Mutating a nanobody against a HEPN domain protein

The target was a HEPN domain-containing protein from Aestuariivivens.

Target sequence: MKNQSTQLFEKAFKNLTEANKELYRPEEDIIAYSICKNSQMAIMNFLKGYLSKRGVNPDAYKTIDQLFDKCKTLNKNFEKIDLSNLNCTNHEMDSRYCHEVSKINTCFATANNLYAFLKDEKELTS

Starting nanobody, numbered sequentially along the chain: QVQLQESGGGLVQAGGSLRLSCAASGNSFSSNPMGWYRQAPGKEREFVAAIAGAEIINYADSVKGRFTISRDNAKNTVYLQMNSLKPEDTAVYYCASRGREYWGQGTQVTVSS

Every structure and every effect on binding described here was predicted by computer, not measured.

The first mutant combined P33E in CDR1 with R100W in CDR3, and it was predicted to bind far worse than the starting design, the first incumbent. The binder's Pro33 had rested against target Leu23, Tyr24 and Phe108, while its Arg100 had hydrogen-bonded to the backbone of target Leu23 and Arg25. The mutant could not be placed reliably on the target. A charge facing that hydrophobic patch was a plausible cause, though the bulky tryptophan may have contributed.

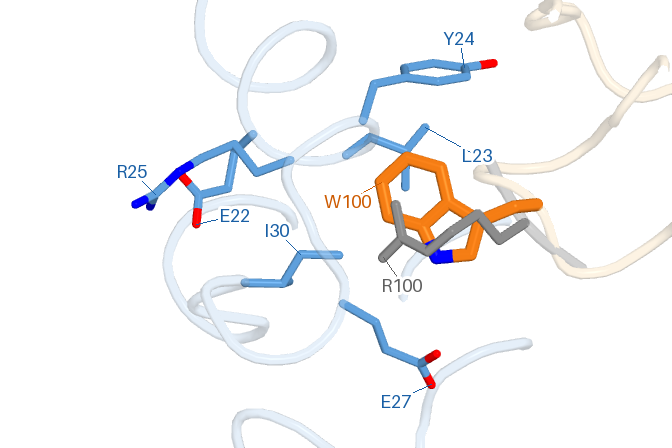
R100W, laid onto the earlier design's pose, near target Leu23, Arg25, Glu27 and Ile30, with the old side chain gray, the new one orange and target residues blue. Dashes in these pictures mark polar contacts in a single prediction; the text follows the consensus of the predictions, so the two can differ.

S31T in CDR1, together with R100P, gave a large predicted loss. The binder's Ser31 had touched target Asn113 and bonded through its backbone to Asn112. Threonine added a methyl group there, and proline both removed the arginine's hydrogen-bond donors and constrained CDR3. With no dependable model of the complex, the two effects could not be separated.

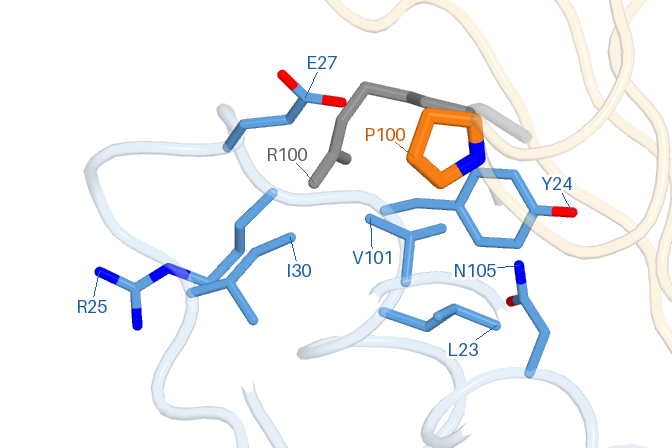
R100P beside target Leu23, Arg25, Glu27 and Ile30.

With I56D in CDR2 and R98L in CDR3, the modelled interface deteriorated sharply, leaving no credible pose. The binder's Ile56 had nestled among target Phe13, Leu16, Asn20 and Tyr115, a largely nonpolar setting ill suited to aspartate. Its Arg98 had hydrogen-bonded to target Thr106 and the backbone of Ser102, which a leucine side chain cannot do. Either mismatch might have been enough.

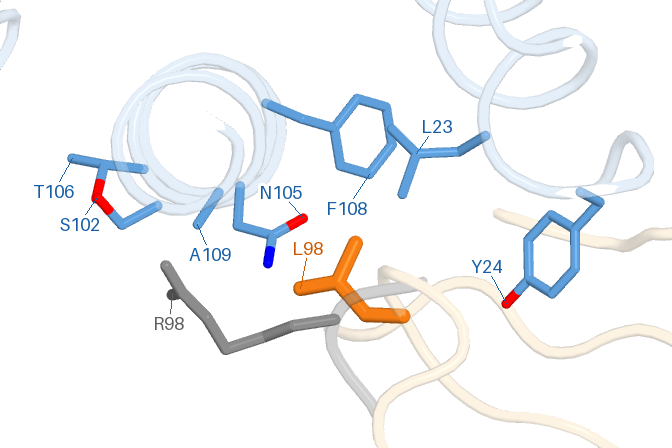
R98L near target Ser102, Asn105 and Thr106.

N32Y in CDR1 and A52N in CDR2 were expected to reduce affinity greatly. The binder's Asn32 had only grazed target Ala109, whereas Ala52 had sat against target Phe108 with its backbone bonded to Asn112. Both replacements were larger, so crowding was a possible explanation, but the mutant's position on the target was too uncertain to tell.

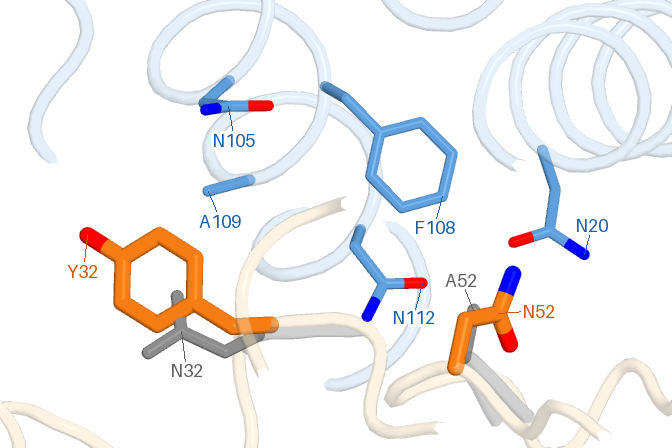
A52N and N32Y with target Phe108, Ala109 and Asn112.

Pairing M34K in CDR1 with R98S also produced a large predicted loss and no trustworthy pose. The binder's Met34 had bonded to target Tyr24 through its backbone, which lysine could in principle still do. However, this side chain usually points into a nanobody's core, where a charge is costly. Serine, meanwhile, was probably too short to reach the arginine's partners.

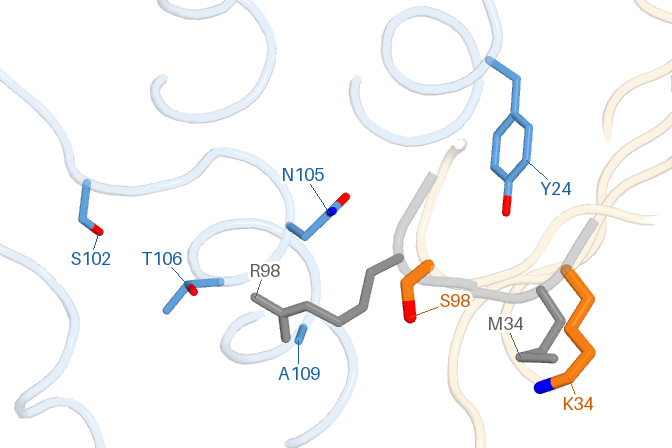
R98S and M34K with target Tyr24, Ser102, Asn105 and Thr106.

The mutant carrying N58H in CDR2 and R98G was predicted to bind worse. The binder's Asn58 had made only glancing contact with target Asn20 and Lys21. Glycine removed the whole side chain that had lain along target Asn105, making it the likelier cause, although the mutations were not separated and the complex was not modelled reliably.

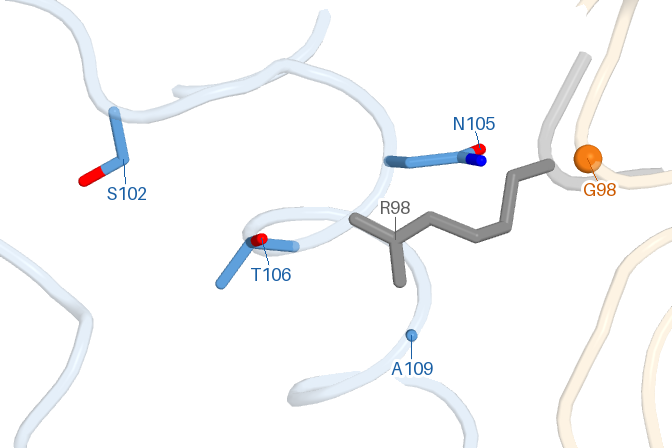
R98G facing target Ser102, Asn105 and Thr106.

A52V with the CDR3 mutation E101P made the modelled interface deteriorate severely. Valine put a branched side chain where the binder's alanine had fitted against target Phe108. Proline removed the carboxylate of binder Glu101, a residue that had hydrogen-bonded to target Asn105 and touched Ser102. No convincing pose remained to show which mattered more.

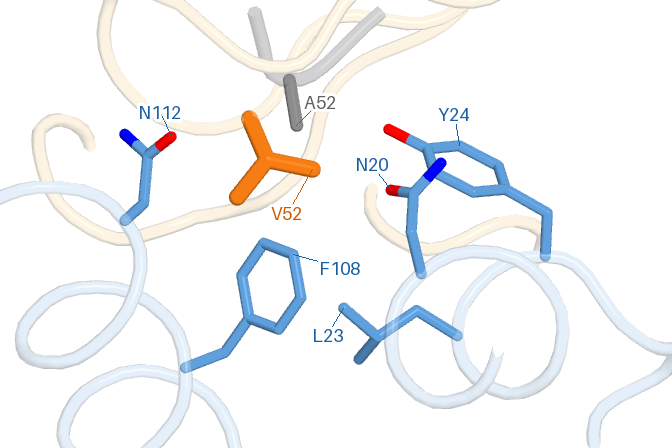
A52V near target Phe108 and Asn112.

S30R, alone in CDR1, brought a predicted gain. Serine had scarcely reached target Asn112. The longer arginine hydrogen-bonded to target Asn113, lay across Ala116 and formed a salt bridge with Asp120, and the neighboring binder Ser31 gained a hydrogen bond to Asn113. Reach and positive charge apparently let the loop engage more of this helix. The mutant became the incumbent, so Arg30 was carried forward.

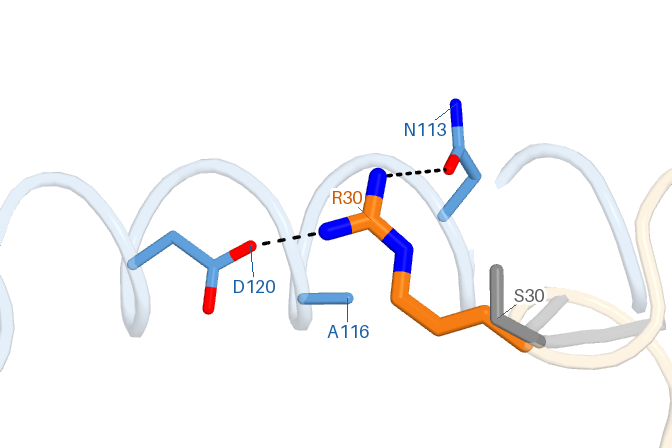
S30R with target Asn113, Ala116 and Asp120.

G35W at the end of CDR1 and G53A in CDR2 were predicted to bind far worse than this incumbent, with no well-defined pose. The binder's Gly35 had only brushed target Tyr24, and Gly53 had been similarly marginal to target Asn112 and Tyr115. Tryptophan was much the greater addition and may not have fitted, but the pair could not establish that.

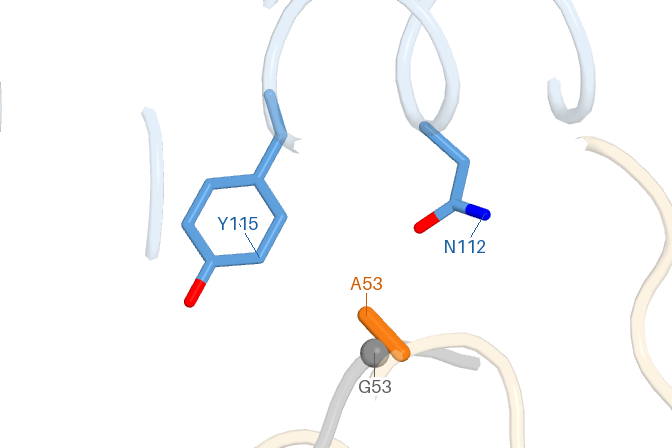
G53A beside target Asn112 and Tyr115.

N58R and R100K together were expected to reduce affinity markedly. In the incumbent, binder Asn58 touched target Lys21, and Arg100 bonded to the backbone of target Leu23, Tyr24 and Arg25. The mutations brought a positive charge near Lys21 and exchanged a guanidinium group for an amine. The mutant had no reliable placement, and the old contacts did not settle why.

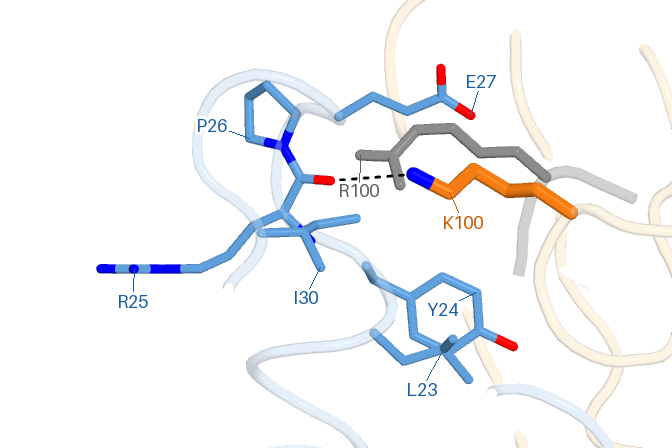
R100K near target Leu23, Tyr24 and Arg25.

R98F on its own caused a large predicted loss, again without a credible complex. Here the effect belonged to a single binder position. An aromatic ring could offer surface to target Asn105, but no hydrogen bonds to Thr106 or the Ser102 backbone. This polar stretch of helix seemed to need a long, flexible donor.

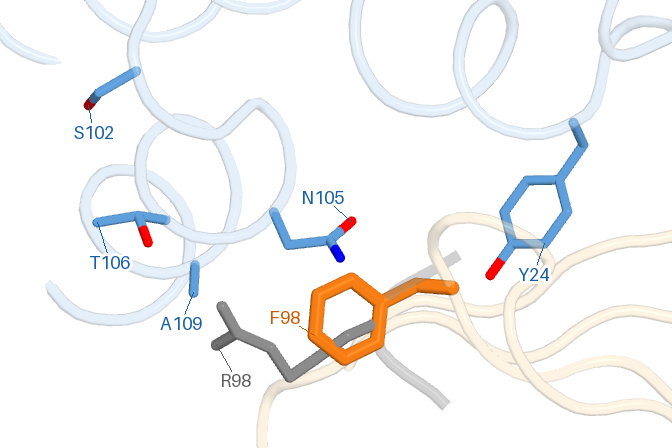
R98F with target Ser102, Asn105 and Thr106.

After the single mutation G35M, the modelled interface deteriorated drastically and no pose was dependable. The binder's glycine had contributed little contact with target Tyr24, so its value probably lay in being small. Methionine, like tryptophan earlier, may have crowded the tyrosine or disturbed the nanobody's own packing.

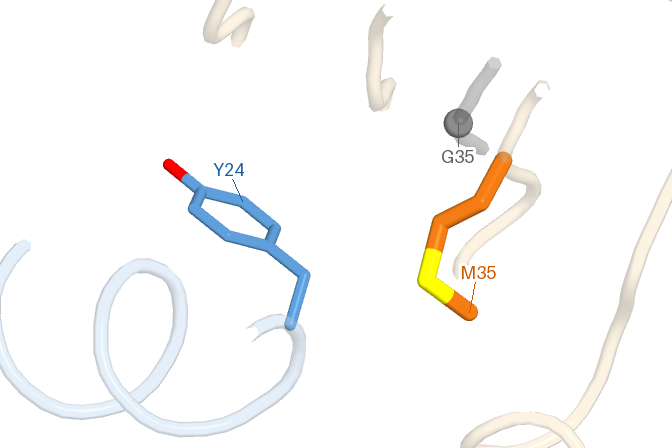
G35M next to target Tyr24.

E101S, also tested alone, was predicted to bind much worse. The binder's glutamate had hydrogen-bonded to target Asn105. Serine is polar too, but shorter and uncharged, and presumably could not take its place. The mutant lacked a convincing pose, suggesting that this modest-looking contact, or the glutamate's support of CDR3, mattered considerably.

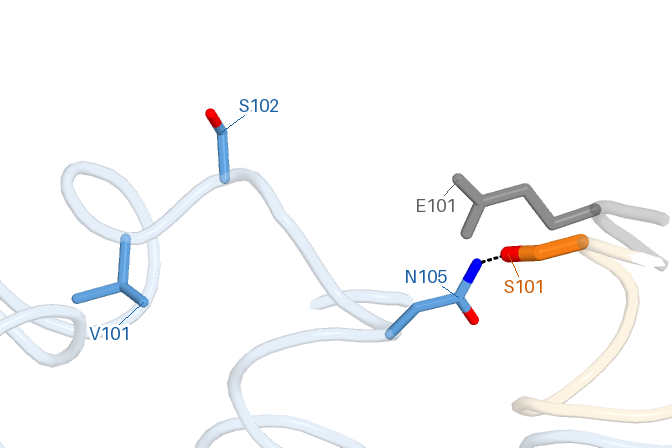
E101S near target Val101, Ser102 and Asn105.

A52Q combined with E101R gave a steep predicted loss and an uncertain placement. Glutamine demanded more room than the binder's alanine beside target Phe108, and arginine replaced a hydrogen-bond acceptor facing target Asn105 with a donor of opposite charge. Since serine at binder position 101 had already been costly, the result did not prove that position 52 had to be small.

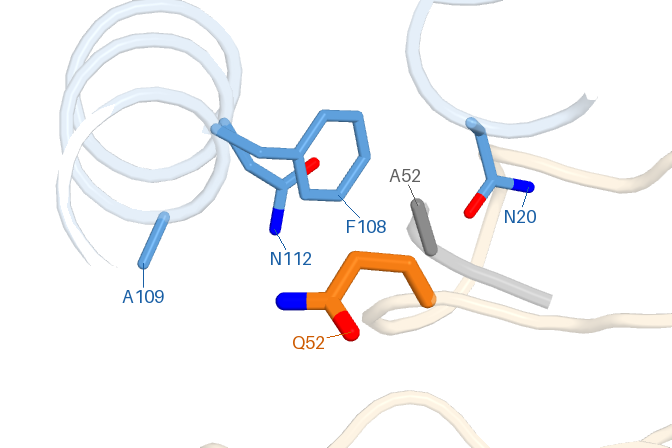
A52Q with target Asn20, Phe108 and Asn112.

G53N with R100N was expected to enhance affinity greatly. Where glycine had offered almost nothing, binder Asn53 hydrogen-bonded to target Asn112 and leaned on Tyr115. Binder Asn100 kept no stable contact with the target, and Pro33 lost its contacts with target Leu23 and Tyr24. Elsewhere, binder Asn58 gained a hydrogen bond to target Asn20, and Glu101 touched target Ser102. The new amide at position 53 offered the more visible explanation, but neither mutation was isolated. Arg100's bonds were evidently dispensable in this combination. Both mutations passed into the new incumbent.

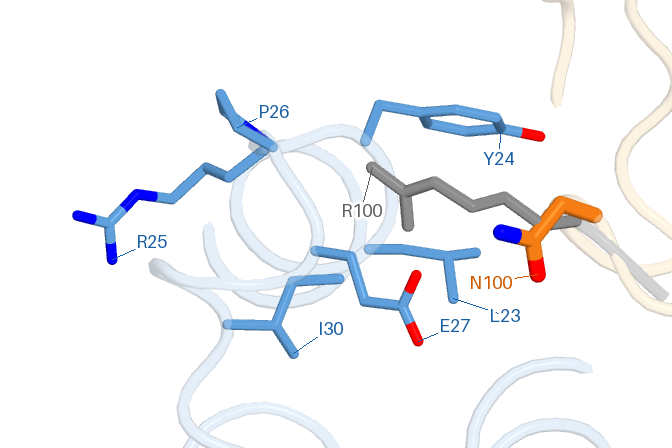
R100N near target Leu23, Tyr24 and Arg25.

N58K and the CDR3 mutation G99A improved the modelled interface. Binder Lys58 gave up the asparagine's hydrogen bond to target Asn20 and lay against Tyr24 instead. Binder Ala99 made firm contact with target Leu23 and Tyr24, which glycine had only skimmed. Although binder Glu55 lost its hydrogen bond to target Tyr115, the added nonpolar contact from lysine's chain and alanine's methyl may have outweighed the lost bonds. This mutant became the incumbent, with the credit belonging to the pair.

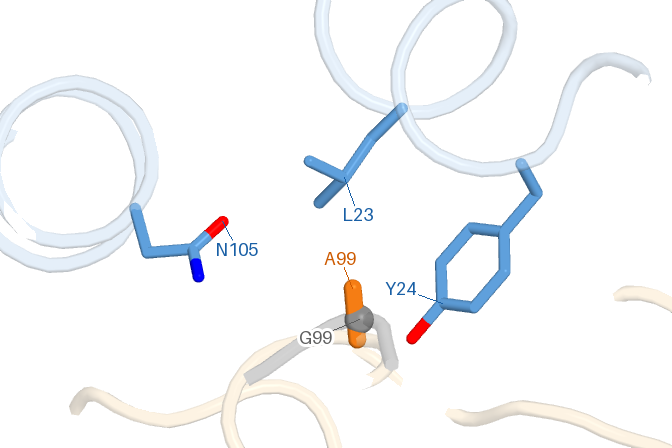
G99A beside target Leu23 and Tyr24.

S31T with R98M led to a large predicted loss. Binder Thr31 kept its backbone bond to target Asn112 but lost serine's hydrogen bond to Asn113 and its contact with Ala109. Binder Met98 still lay along target Asn105 and bonded to it through the backbone, yet the hydrogen bonds to Ser102 and Thr106 were gone. Binder Ala99 also left target Tyr24, while Glu55 regained its bond to target Tyr115. Methionine seemed to imitate arginine's length without supplying its chemistry, though threonine may have shared the cost.

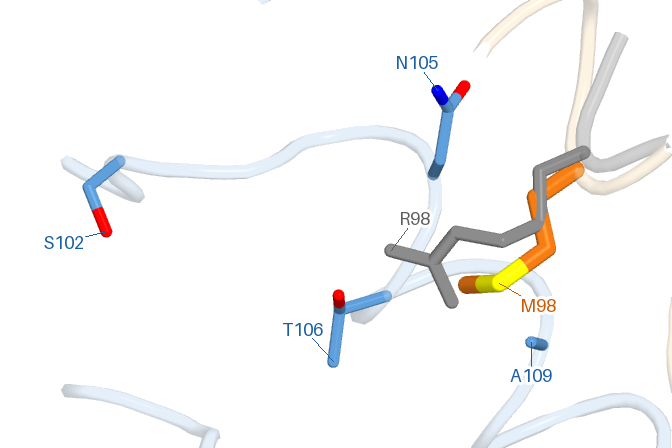
R98M with target Ser102, Asn105 and Thr106.

The CDR1 pair R30Q and N32L was predicted to bind far worse, and no reliable complex emerged. Neutral glutamine could not preserve binder Arg30's salt bridge to target Asp120, which fitted the earlier predicted gain from S30R. Leucine replaced an asparagine that had hardly contacted target Ala109, and its own effect remained unknown.

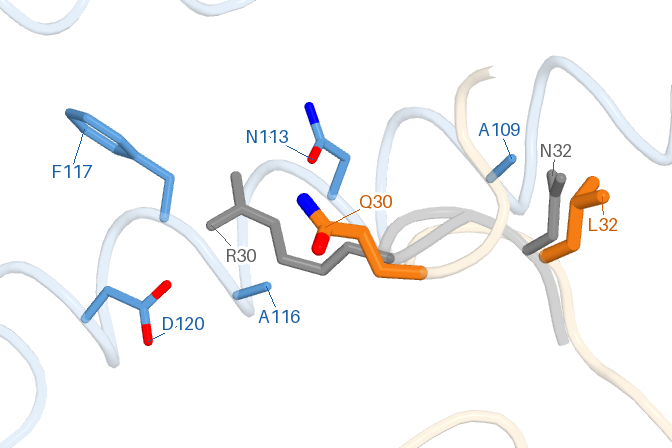
R30Q and N32L with target Ala109, Asn113, Ala116 and Asp120.

S31T with I56L was expected to reduce affinity. Binder Leu56 kept isoleucine's contacts with target Phe13, Leu16 and Asn20 and added Thr17, and binder Glu55 recovered its bond to target Tyr115. Thr31, however, again lost the contact with target Ala109 and the hydrogen bond to Asn113, while binder Arg30 let go of target Asn113 and Ala116. The lost contacts clustered in CDR1, pointing toward threonine without clearing leucine.

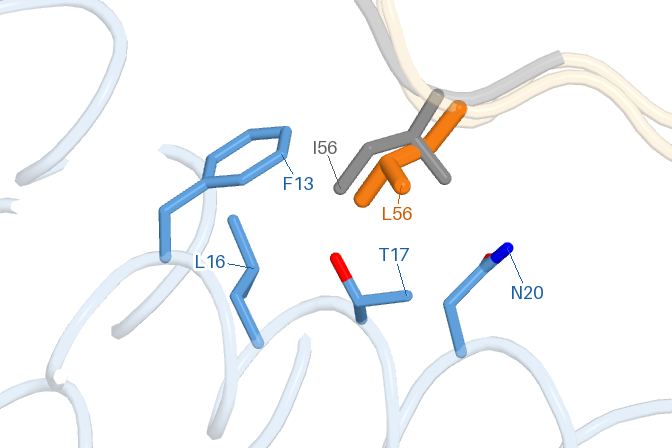
I56L among target Phe13, Leu16, Thr17 and Asn20.

The best design overall was therefore the incumbent carrying S30R, G53N, N58K, G99A and R100N. It was predicted to bind far better than the starting nanobody, and its interface was modelled with confidence.

Final sequence: QVQLQESGGGLVQAGGSLRLSCAASGNSFRSNPMGWYRQAPGKEREFVAAIANAEIIKYADSVKGRFTISRDNAKNTVYLQMNSLKPEDTAVYYCASRANEYWGQGTQVTVSS

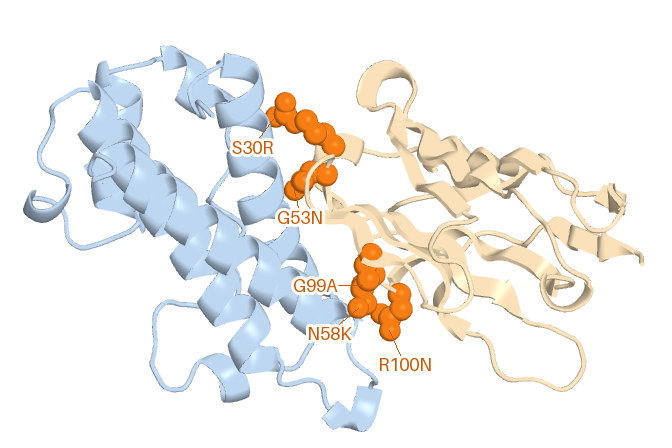
The final complex, with the target pale blue, the binder pale orange and the side chains that differ from the start as orange spheres.

Against this helical surface, the predictions favored long, charged side chains at the polar patches. Binder Arg98 and Glu101 served the target's Ser102, Asn105 and Thr106, and binder Arg30 reached target Asn113 and Asp120. These positions had the strongest support, because each was mutated alone. The models also favored binder Ser31 and Asn53 around target Asn112, and retained the untested salt bridge from binder Glu55 to target Lys119.

At the nonpolar patches, the predictions favored a close fit: binder Ile56 against target Phe13 and Leu16, binder Pro33 and Ala52 against target Phe108, and binder Phe47, Ala50, Lys58 and Ala99 around target Tyr24. Binder position 100 needed no lasting target contact. The predictions argued against bulk at binder position 35 and against replacing Arg98 or Glu101. More tentatively, since the evidence came from paired mutations, they disfavored threonine at binder position 31, larger residues at 52, and acidic residues at 33 or 56.